# Tuning a helical minibinder against a Rhodospirillales core-binding domain

The starting design is a 94-residue minibinder that lays its first and third helices against a core-binding (CB) domain-containing protein from Rhodospirillales. All structures and outcomes here are a model's predictions, and none comes from an experiment.

Target sequence: MLKNFENWLLEQNYSASTSADYSGRIERLCRNEQFTLSHLVENITSILPQYETTGEKSSYGKRSHTSVRQALRHFKMFLASEKLA

Starting design: SERRRLSEEERRREEREKILQYFRNAVPLMLDEYRDNARDAGLSGEEPERLRRKVKRRAERLGRRFRREADIEPRELRREVRRQLRELRRELRN

Structure prediction before any mutation:
């Protein structure tokens, strides 16, 4: 699943380093929050808002460059793209 | 039968609407990401905001065009939407 997400980012004109970074942020989020990738997939619409700038987990990733907000937004778009005809 | 034909038309319309919603969701995300990246790169002044507005207006025109294409096959619309999103993202990189 995360390899497919990374490949999808490459198709969206992201560099290899950016694509790996977004994929890695999702992997680390699942590990740190102790939920599976499947749980994230099933609950993306309830999980993502928690990490938005107004969400209760907006401080996750303390350093600004490790923010998971954009990675989660793109992951949600990837899931939506897989449901298209 | 007439009923089946109408049901198939409704299904295609729903598929097109999903693709259009995908486009409408993708554009704000792309523009917000650009704004974050510009800020992180230390860019200031009007140039980053001018580019963002230019791309936003272009995306709005594309969205209106896509809505007018009532006869397009959903797969064809999906390919064109993906192509245009890549073009918009490329413009933000330049």
């Amino acid at each position: 699943m995360l390899k497919n997400f990374e490949n999808w980012l490459l198709e969206q004109n992201y560099s290899a380093s950016t694509s790996a970074d977004y994929s890695g942020r999702i992997e680390r989020l699942c590990r740190n929050e102790q939920f599976t990738l499947s749980h994230l997939v099933e609950n993306i619409t309830s999980i993502l808002p928690q990490y938005e700038t107004t969400g209760e987990k907006s401080s996750y990733g303390k350093r600004s460059h490790t923010s998971v907000r954009q990675a989660l937004r793109h992951f949600k778009m990837f899931l939506a793209s897989e449901k298209l005809a | 039968s007439e009923r089946r034909r109408l049901s198939e038309e409704e299904r295609r319309r729903e598929e097109r609407e999903k693709i259009l919603q995908y486009f409408r969701n993708a554009v704000p995300l792309m523009l917000d990401e650009y704004r974050d990246n510009a800020r992180d790169a230390g860019l200031s002044g009007e140039e980053p905001e001018r580019l963002r507005r230019k791309v936003k207006r272009r995306a709005e025109r594309l969205g209106r065009r896509f809505r007018r294409e009532a006869d397009i096959e959903p797969r064809e619309l999906r390919r064109e939407v993906r192509r245009q999103l890549r073009e918009l993202r490329r413009e933000l990189r330049n």

Along binder helix 1, Tyr22 and Asn25 cover a largely nonpolar patch around target Met77, and Leu29 rests on target Arg73 and His74. Binder Glu33 hydrogen-bonds to target Tyr14 and the target's own Tyr22, while binder Asp32 and Asp36 face target Arg69 and Gln70. From helix 3, Arg78 meets the target's C-terminus, and Arg86 and Arg89 follow the target stretch from Glu11 to Tyr14.

Each design below changes binder residues in the best design so far, the incumbent, and is compared with it.

## Helix 1 and the face around target Met77

The first design makes the change Tyr22→Met and is, by the model, far less likely to bind. The tyrosine ring lies across target Met77, Ala80, Ser81 and Leu84, whereas with methionine the binder has no reliable placement. Methionine is hydrophobic too, so the patch probably needs the breadth and rigidity of a ring.

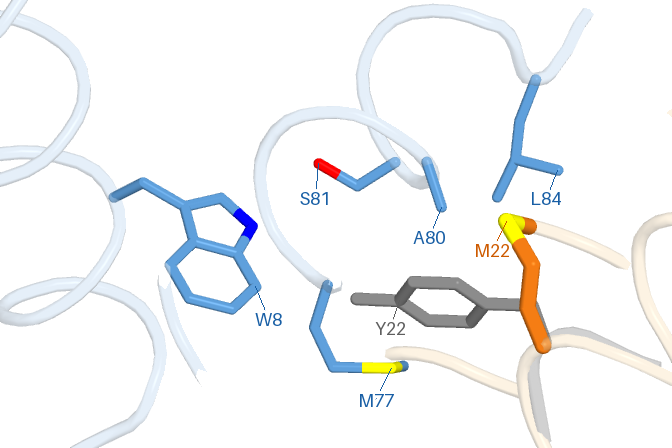
Tyr22→Met laid onto the earlier design's pose, with the old side chain in gray, the new one in orange, and target Trp8, Met77, Ala80, Ser81 and Leu84 in blue. The close-ups each come from a single predicted structure, whose polar contacts are dashed; some don't hold up in repeat predictions, and the text doesn't count them.

Ala26→Arg with Leu29→Ile makes predicted binding much less likely. In the incumbent, Ala26 just grazes target Met77 and Leu29 leans on target Arg73 and His74, but the variant's position is uncertain. A long, charged residue beside a nonpolar patch could be responsible, as could isoleucine's different branching.

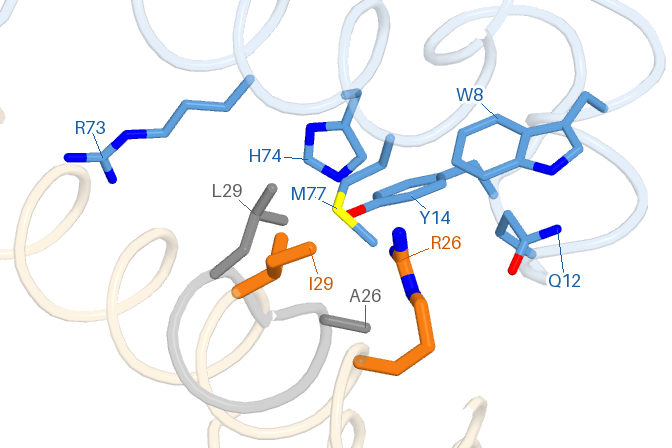
Leu29→Ile and Ala26→Arg, with target Trp8, Arg73, His74 and Met77.

The next design combines Lys18→Glu, Leu29→Lys, Arg86→Gln and Arg89→Lys, and the model finds it far less likely to bind. No dependable complex forms. Lys29 would bring positive charge up to target Arg73, and Lys89 may not reproduce arginine's hydrogen bonds to target Tyr14 and the Gln12 backbone. Neither effect is isolated.

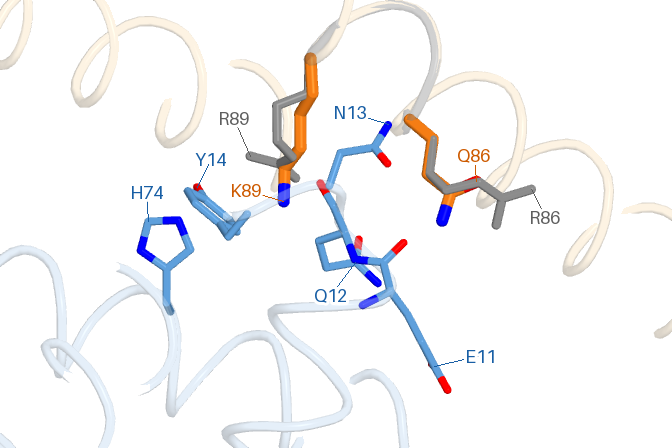
Arg89→Lys and Arg86→Gln laid onto the earlier design's pose, near target Glu11, Gln12, Asn13 and Tyr14.

With Leu29→Val and Asp36→Glu, the binder is more likely to bind by the model, and this design becomes the incumbent. The smaller Val29 still sits against target Arg73 and His74. Glu36 keeps the salt bridge to target Arg69 and the hydrogen bond to Gln70, and its longer chain now also lies against Gln70. Binder Asp32, meanwhile, loses its links to Arg69 and Gln70. The pair may seat the helix more comfortably, though neither change can take the credit alone.

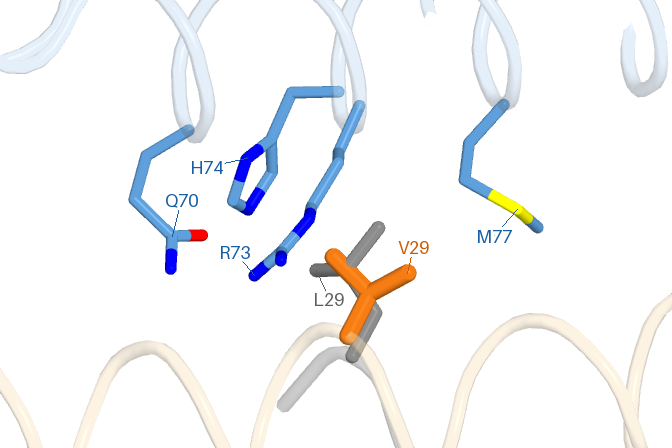
Leu29→Val among target Gln70, Arg73, His74 and Met77.

## The polar contacts around target Tyr14 and Arg69

Arg86→Gln on its own leaves the predicted chance of binding about the same, so it is not kept. The incumbent's arginine only brushes target Glu11 and Asn13. Glutamine hydrogen-bonds to the Glu11 backbone and rests against Asn13, but a bond at the rim may do little more than replace one to water.

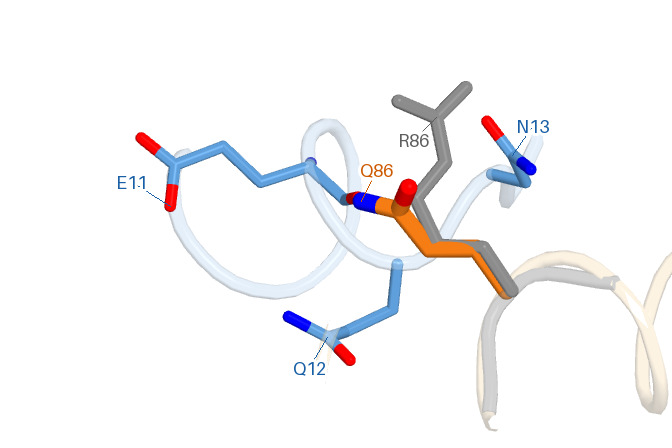
Arg86→Gln beside target Glu11, Gln12 and Asn13.

Pairing Glu33→Leu with Arg90→Phe gives a design the model considers far less likely to bind. It cannot be placed with confidence. Binder Arg90 hardly reaches target Asn13, whereas Glu33 hydrogen-bonds to target Tyr14 and Tyr22 and nestles against Gln70 and His74. Leucine cannot accept bonds from tyrosine hydroxyls, which makes it the likelier cause.

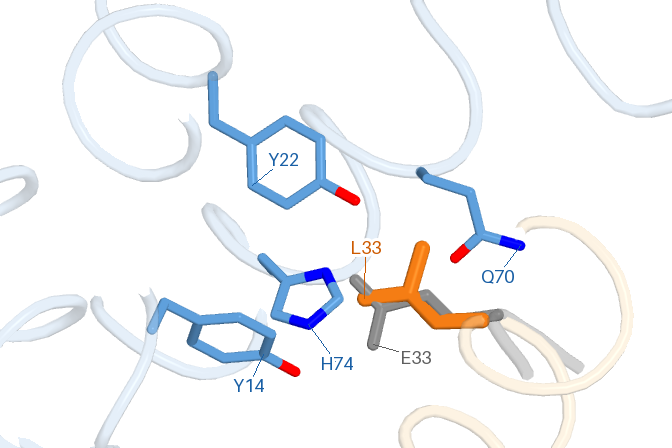
Glu33→Leu facing target Tyr14, Tyr22, Gln70 and His74.

Ala26→Lys, Glu33→Ser, Arg82→His and Arg89→Phe come next, and modelled binding is much less likely. No clear arrangement on the target emerges. Serine is polar but probably too short to reach the target tyrosines, phenylalanine lacks the donor groups Arg89 offers the target Gln12 backbone, and lysine puts charge near target Met77. Any of these could contribute.

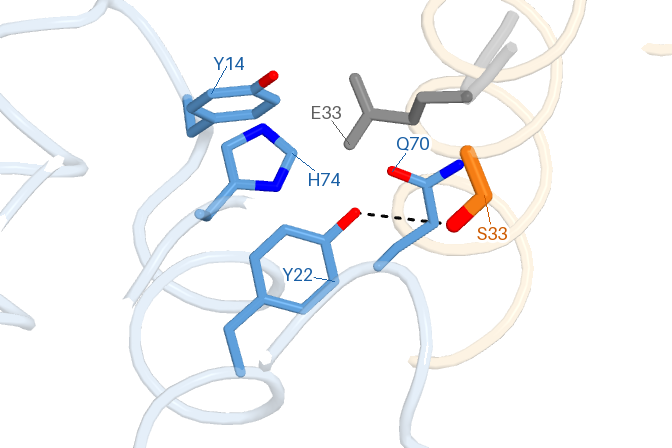
Glu33→Ser with target Tyr14, Tyr22, Gln70 and His74.

After the single change Glu36→Arg, the design is predicted to be far less likely to bind. Glutamate pairs with target Arg69 and hydrogen-bonds to Gln70, while the arginine variant finds no settled position. Since both aspartate and glutamate work here, the natural reading is that attraction to a basic patch has turned into repulsion.

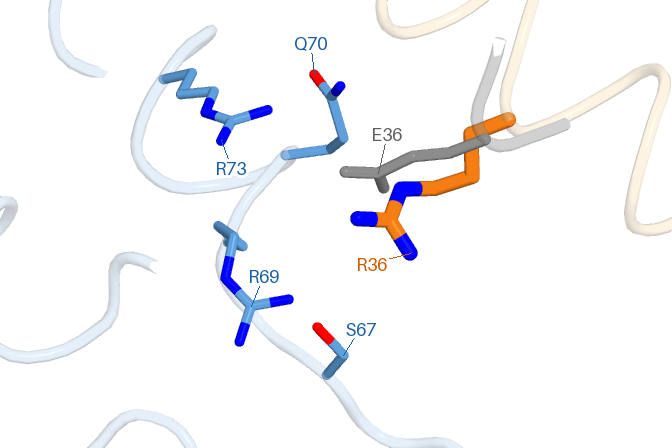
Glu36→Arg near target Ser67, Arg69, Gln70 and Arg73.

## The target's C-terminal end and the interface rim

A design carrying Tyr22→Met, Glu33→Asp, Arg78→Glu and Asn94→Gln is much less likely to bind, according to the model. Its docking is unresolved. Tyr22→Met is already damaging alone, so little can be concluded about shortening the acid at binder position 33 or putting a negative charge beside target Leu84 and Ala85. Binder Asn94 has no consistent contact to lose.

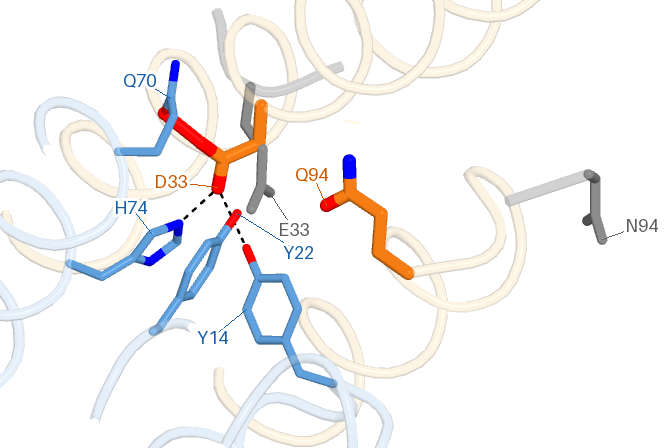
Glu33→Asp and Asn94→Gln, with target Tyr14, Tyr22, Gln70 and His74.

Lys18→Phe, Ile19→Val, Ala26→Val and Arg82→Lys together make binding far less likely in the model. The variant has no trustworthy placement, yet the original residues do little directly: Lys18 and Ile19 skim target Leu84, Ala26 skims target Met77, and Arg82 has no lasting partner. The contacts do not explain this result.

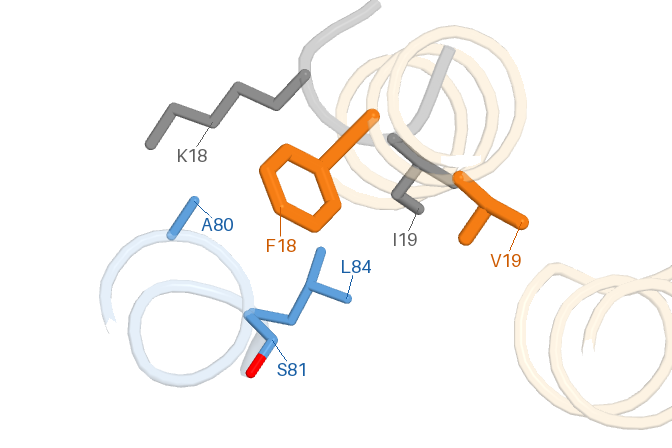
Lys18→Phe and Ile19→Val near target Ala80, Ser81 and Leu84.

Arg78→Phe yields a design the model rates more likely to bind, and the change is carried forward. Arginine lies against target Leu84 and Ala85 and hydrogen-bonds to the Ala85 backbone. Phenylalanine gives up that bond and settles on target Ser81 and Leu84, and binder Ile19 now closes onto Leu84 as well. Enclosing the leucine in nonpolar side chains appears to be worth more than a hydrogen bond at the chain's end.

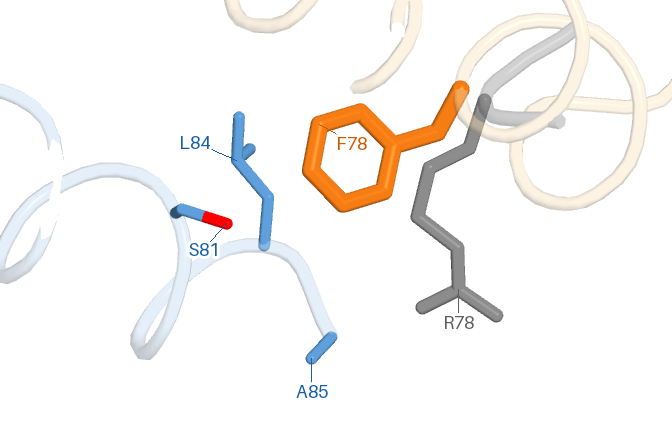
Arg78→Phe beside target Ser81, Leu84 and Ala85.

With Arg35→Ala and Glu36→Asp, binding is predicted to be about as likely as before, and the incumbent stays. Binder position 35 has no regular contact in either form. Aspartate loses glutamate's packing against target Thr66 and Gln70 but retains the Arg69 salt bridge and Gln70 hydrogen bond, suggesting that charge matters more here than length.

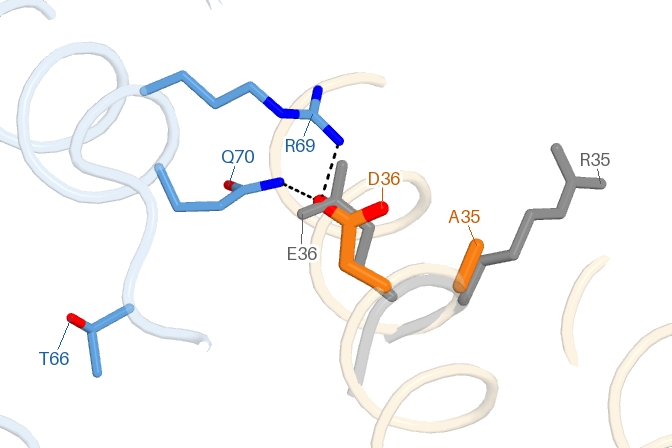
Glu36→Asp and Arg35→Ala, with target Thr66, Arg69 and Gln70.

Arg90→His plus Arg93→His makes no real difference to the modelled likelihood of binding, and neither is kept. Binder position 90 stays at the fringe of target Asn13. Position 93 trades a hydrogen bond to the Asn13 backbone for a faint touch on target Tyr14, while binder Val29 and Glu33 gain contact with target His74. These arginines seem dispensable.

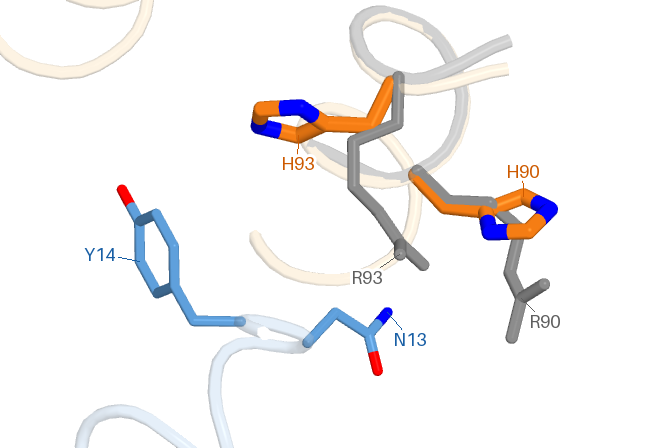
Arg90→His and Arg93→His near target Asn13 and Tyr14.

## The central face around target Trp8 and His74, and its neighbors

The next design brings Tyr22→Phe, Ala26→Met, Asp32→Ala and Arg82→Asn. By the model it is more likely to bind, and all four changes enter the incumbent. Phe22 covers the same target residues as tyrosine, so the hydroxyl looks unnecessary. Met26 reaches target Trp8 and Met77, plausibly filling nonpolar space that alanine leaves empty, and Asn82 adds a hydrogen bond to target Gln12.

Ala32 gives up aspartate's salt bridge to target Arg73 and its hydrogen bond to target Gln70, which binder Asn37 now bonds instead. Binder Val29 and Glu33 gain packing against target His74, while binder Glu33 and Glu36 lose theirs against Gln70. The improvement belongs to the set as a whole.

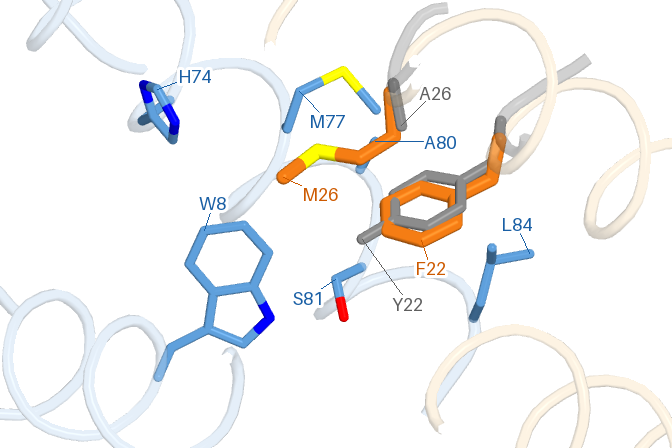
Tyr22→Phe and Ala26→Met, with target Trp8, His74, Met77, Ala80, Ser81 and Leu84.

Glu33→Lys alone leaves the design far less likely to bind in the prediction. The carboxylate accepts hydrogen bonds from target Tyr14 and Tyr22 and sits against His74, and with lysine the model cannot settle on a complex. Lysine is longer, positive and unable to accept those bonds. This fits the earlier designs that lose Glu33, and here no other change clouds the result.

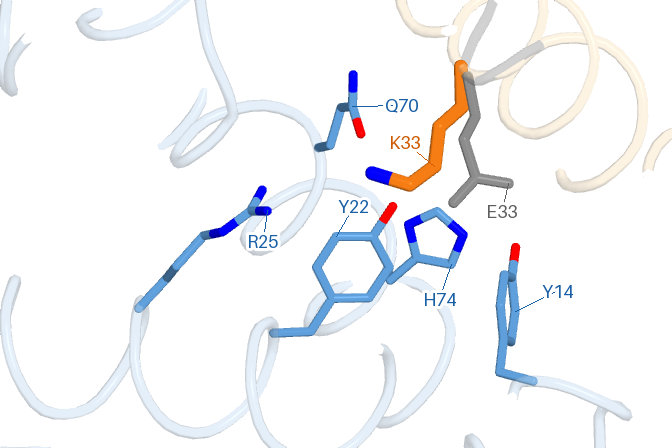
Glu33→Lys laid onto the earlier design's pose, with target Tyr14, Tyr22, Arg25, Gln70 and His74.

For Arg90→Tyr, the model sees binding as about equally likely, so arginine stays. A marginal contact with target Asn13 disappears, as does the hydrogen bond from binder Asn82 to target Gln12. Neither appears to carry much weight.

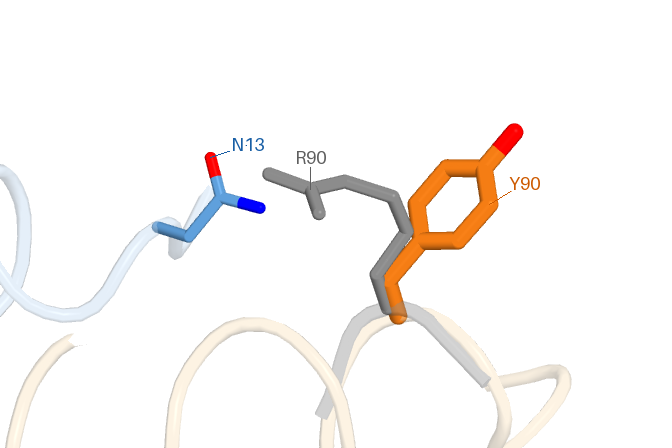
Arg90→Tyr near target Asn13.

Phe22→Ile makes the design much less likely to bind, by the model. Isoleucine still touches target Ala80 and Leu84 but loses Met77 and Ser81. Binder Lys18 picks up contact with Leu84, while binder Asn82 and Arg86 let go of target Gln12 and Asn13, respectively. As with methionine, an aliphatic side chain seems unable to span the patch the way a flat ring does.

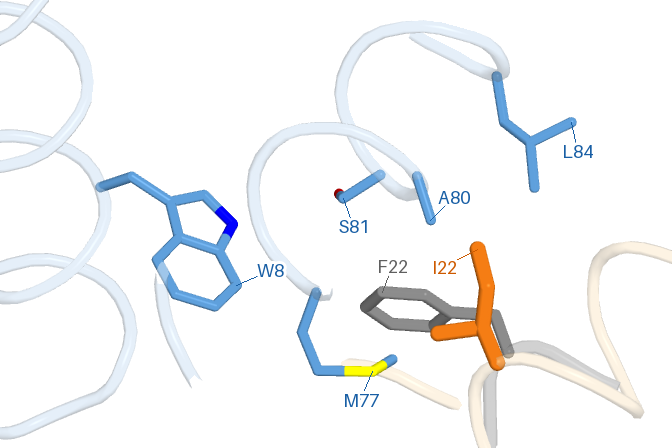
Phe22→Ile with target Trp8, Met77, Ala80, Ser81 and Leu84.

When Met26→Glu accompanies Val29→Leu, predicted binding becomes far less likely. The incumbent's Met26 lies on target Trp8 and Met77, and its Val29 on target Arg73, His74 and Met77, but the variant has no convincing fit. Leucine is accommodated in the starting design, so suspicion falls mainly on burying a carboxylate in the nonpolar patch.

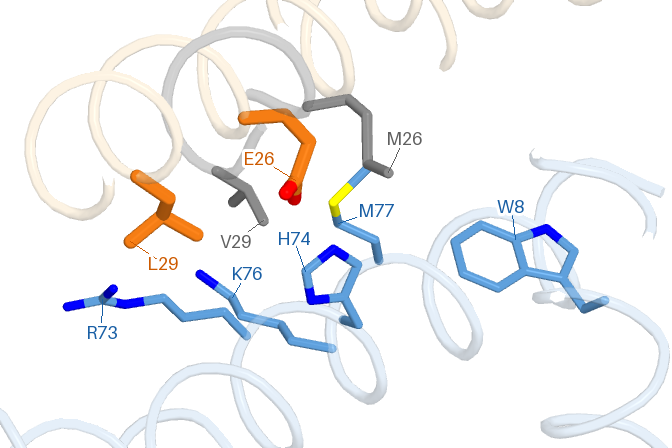
Met26→Glu and Val29→Leu, with target Trp8, Arg73, His74 and Met77.

Asn25→Trp with Glu33→Leu is judged by the model much less likely to bind. Where this binder would sit is unclear. Tryptophan may be too bulky for the spot where Asn25 meets target Met77, and leucine again removes the acceptor for the target tyrosines. The two effects cannot be separated.

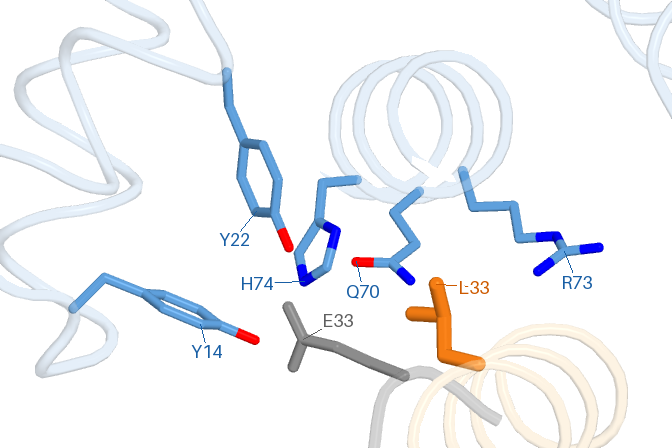
Glu33→Leu among target Tyr14, Tyr22, Gln70, Arg73 and His74.

## What this target wants from a binder

The best design overall carries Tyr22→Phe, Ala26→Met, Leu29→Val, Asp32→Ala, Asp36→Glu, Arg78→Phe and Arg82→Asn. By the model it is far more likely to bind than the starting design, and its interface is predicted with confidence.

Final design: SERRRLSEEERRREEREKILQFFRNMVPVMLAEYRENARDAGLSGEEPERLRRKVKRRAERLGRRFRREADIEPRELFREVNRQLRELRRELRN

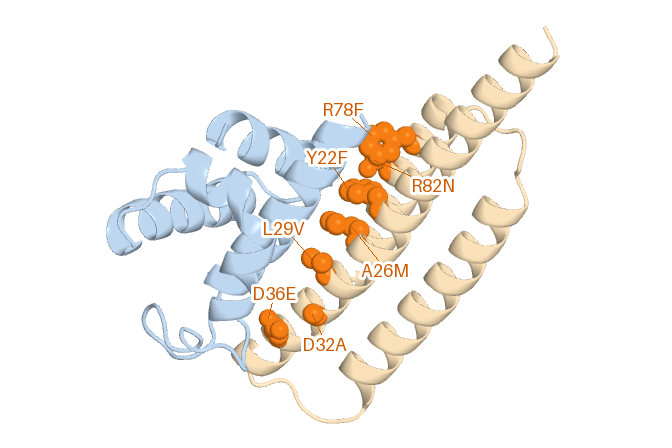
The whole final complex, with the target in pale blue, the binder in pale orange, and side chains that differ from the start as orange spheres.

The predictions favor a nonpolar strip followed by acidic anchors along binder helix 1. Position 22 needs an aromatic ring, Phe or Tyr, across target Met77, Ala80, Ser81 and Leu84, and binder Phe78 and Ile19 help enclose that leucine. Binder Met26 and Val29 extend the strip over target Trp8, Met77 and His74, although each is supported only in combination with other changes.

On the polar side, the predictions favor Glu at binder position 33, bonded to target Tyr14 and Tyr22, and either acid at position 36, facing target Arg69 and Gln70. Binder Arg89 is sensible to keep for its bonds to target Gln12 and Tyr14, though it is never changed alone. Binder positions 35, 86, 90 and 93 show room for variation.

The clearest things to avoid are an aliphatic replacement for the ring at 22 and a positive charge at 33 or 36. On the weaker evidence of combined changes, the predictions also disfavor other replacements for Glu33 and charged side chains at 26 or 29.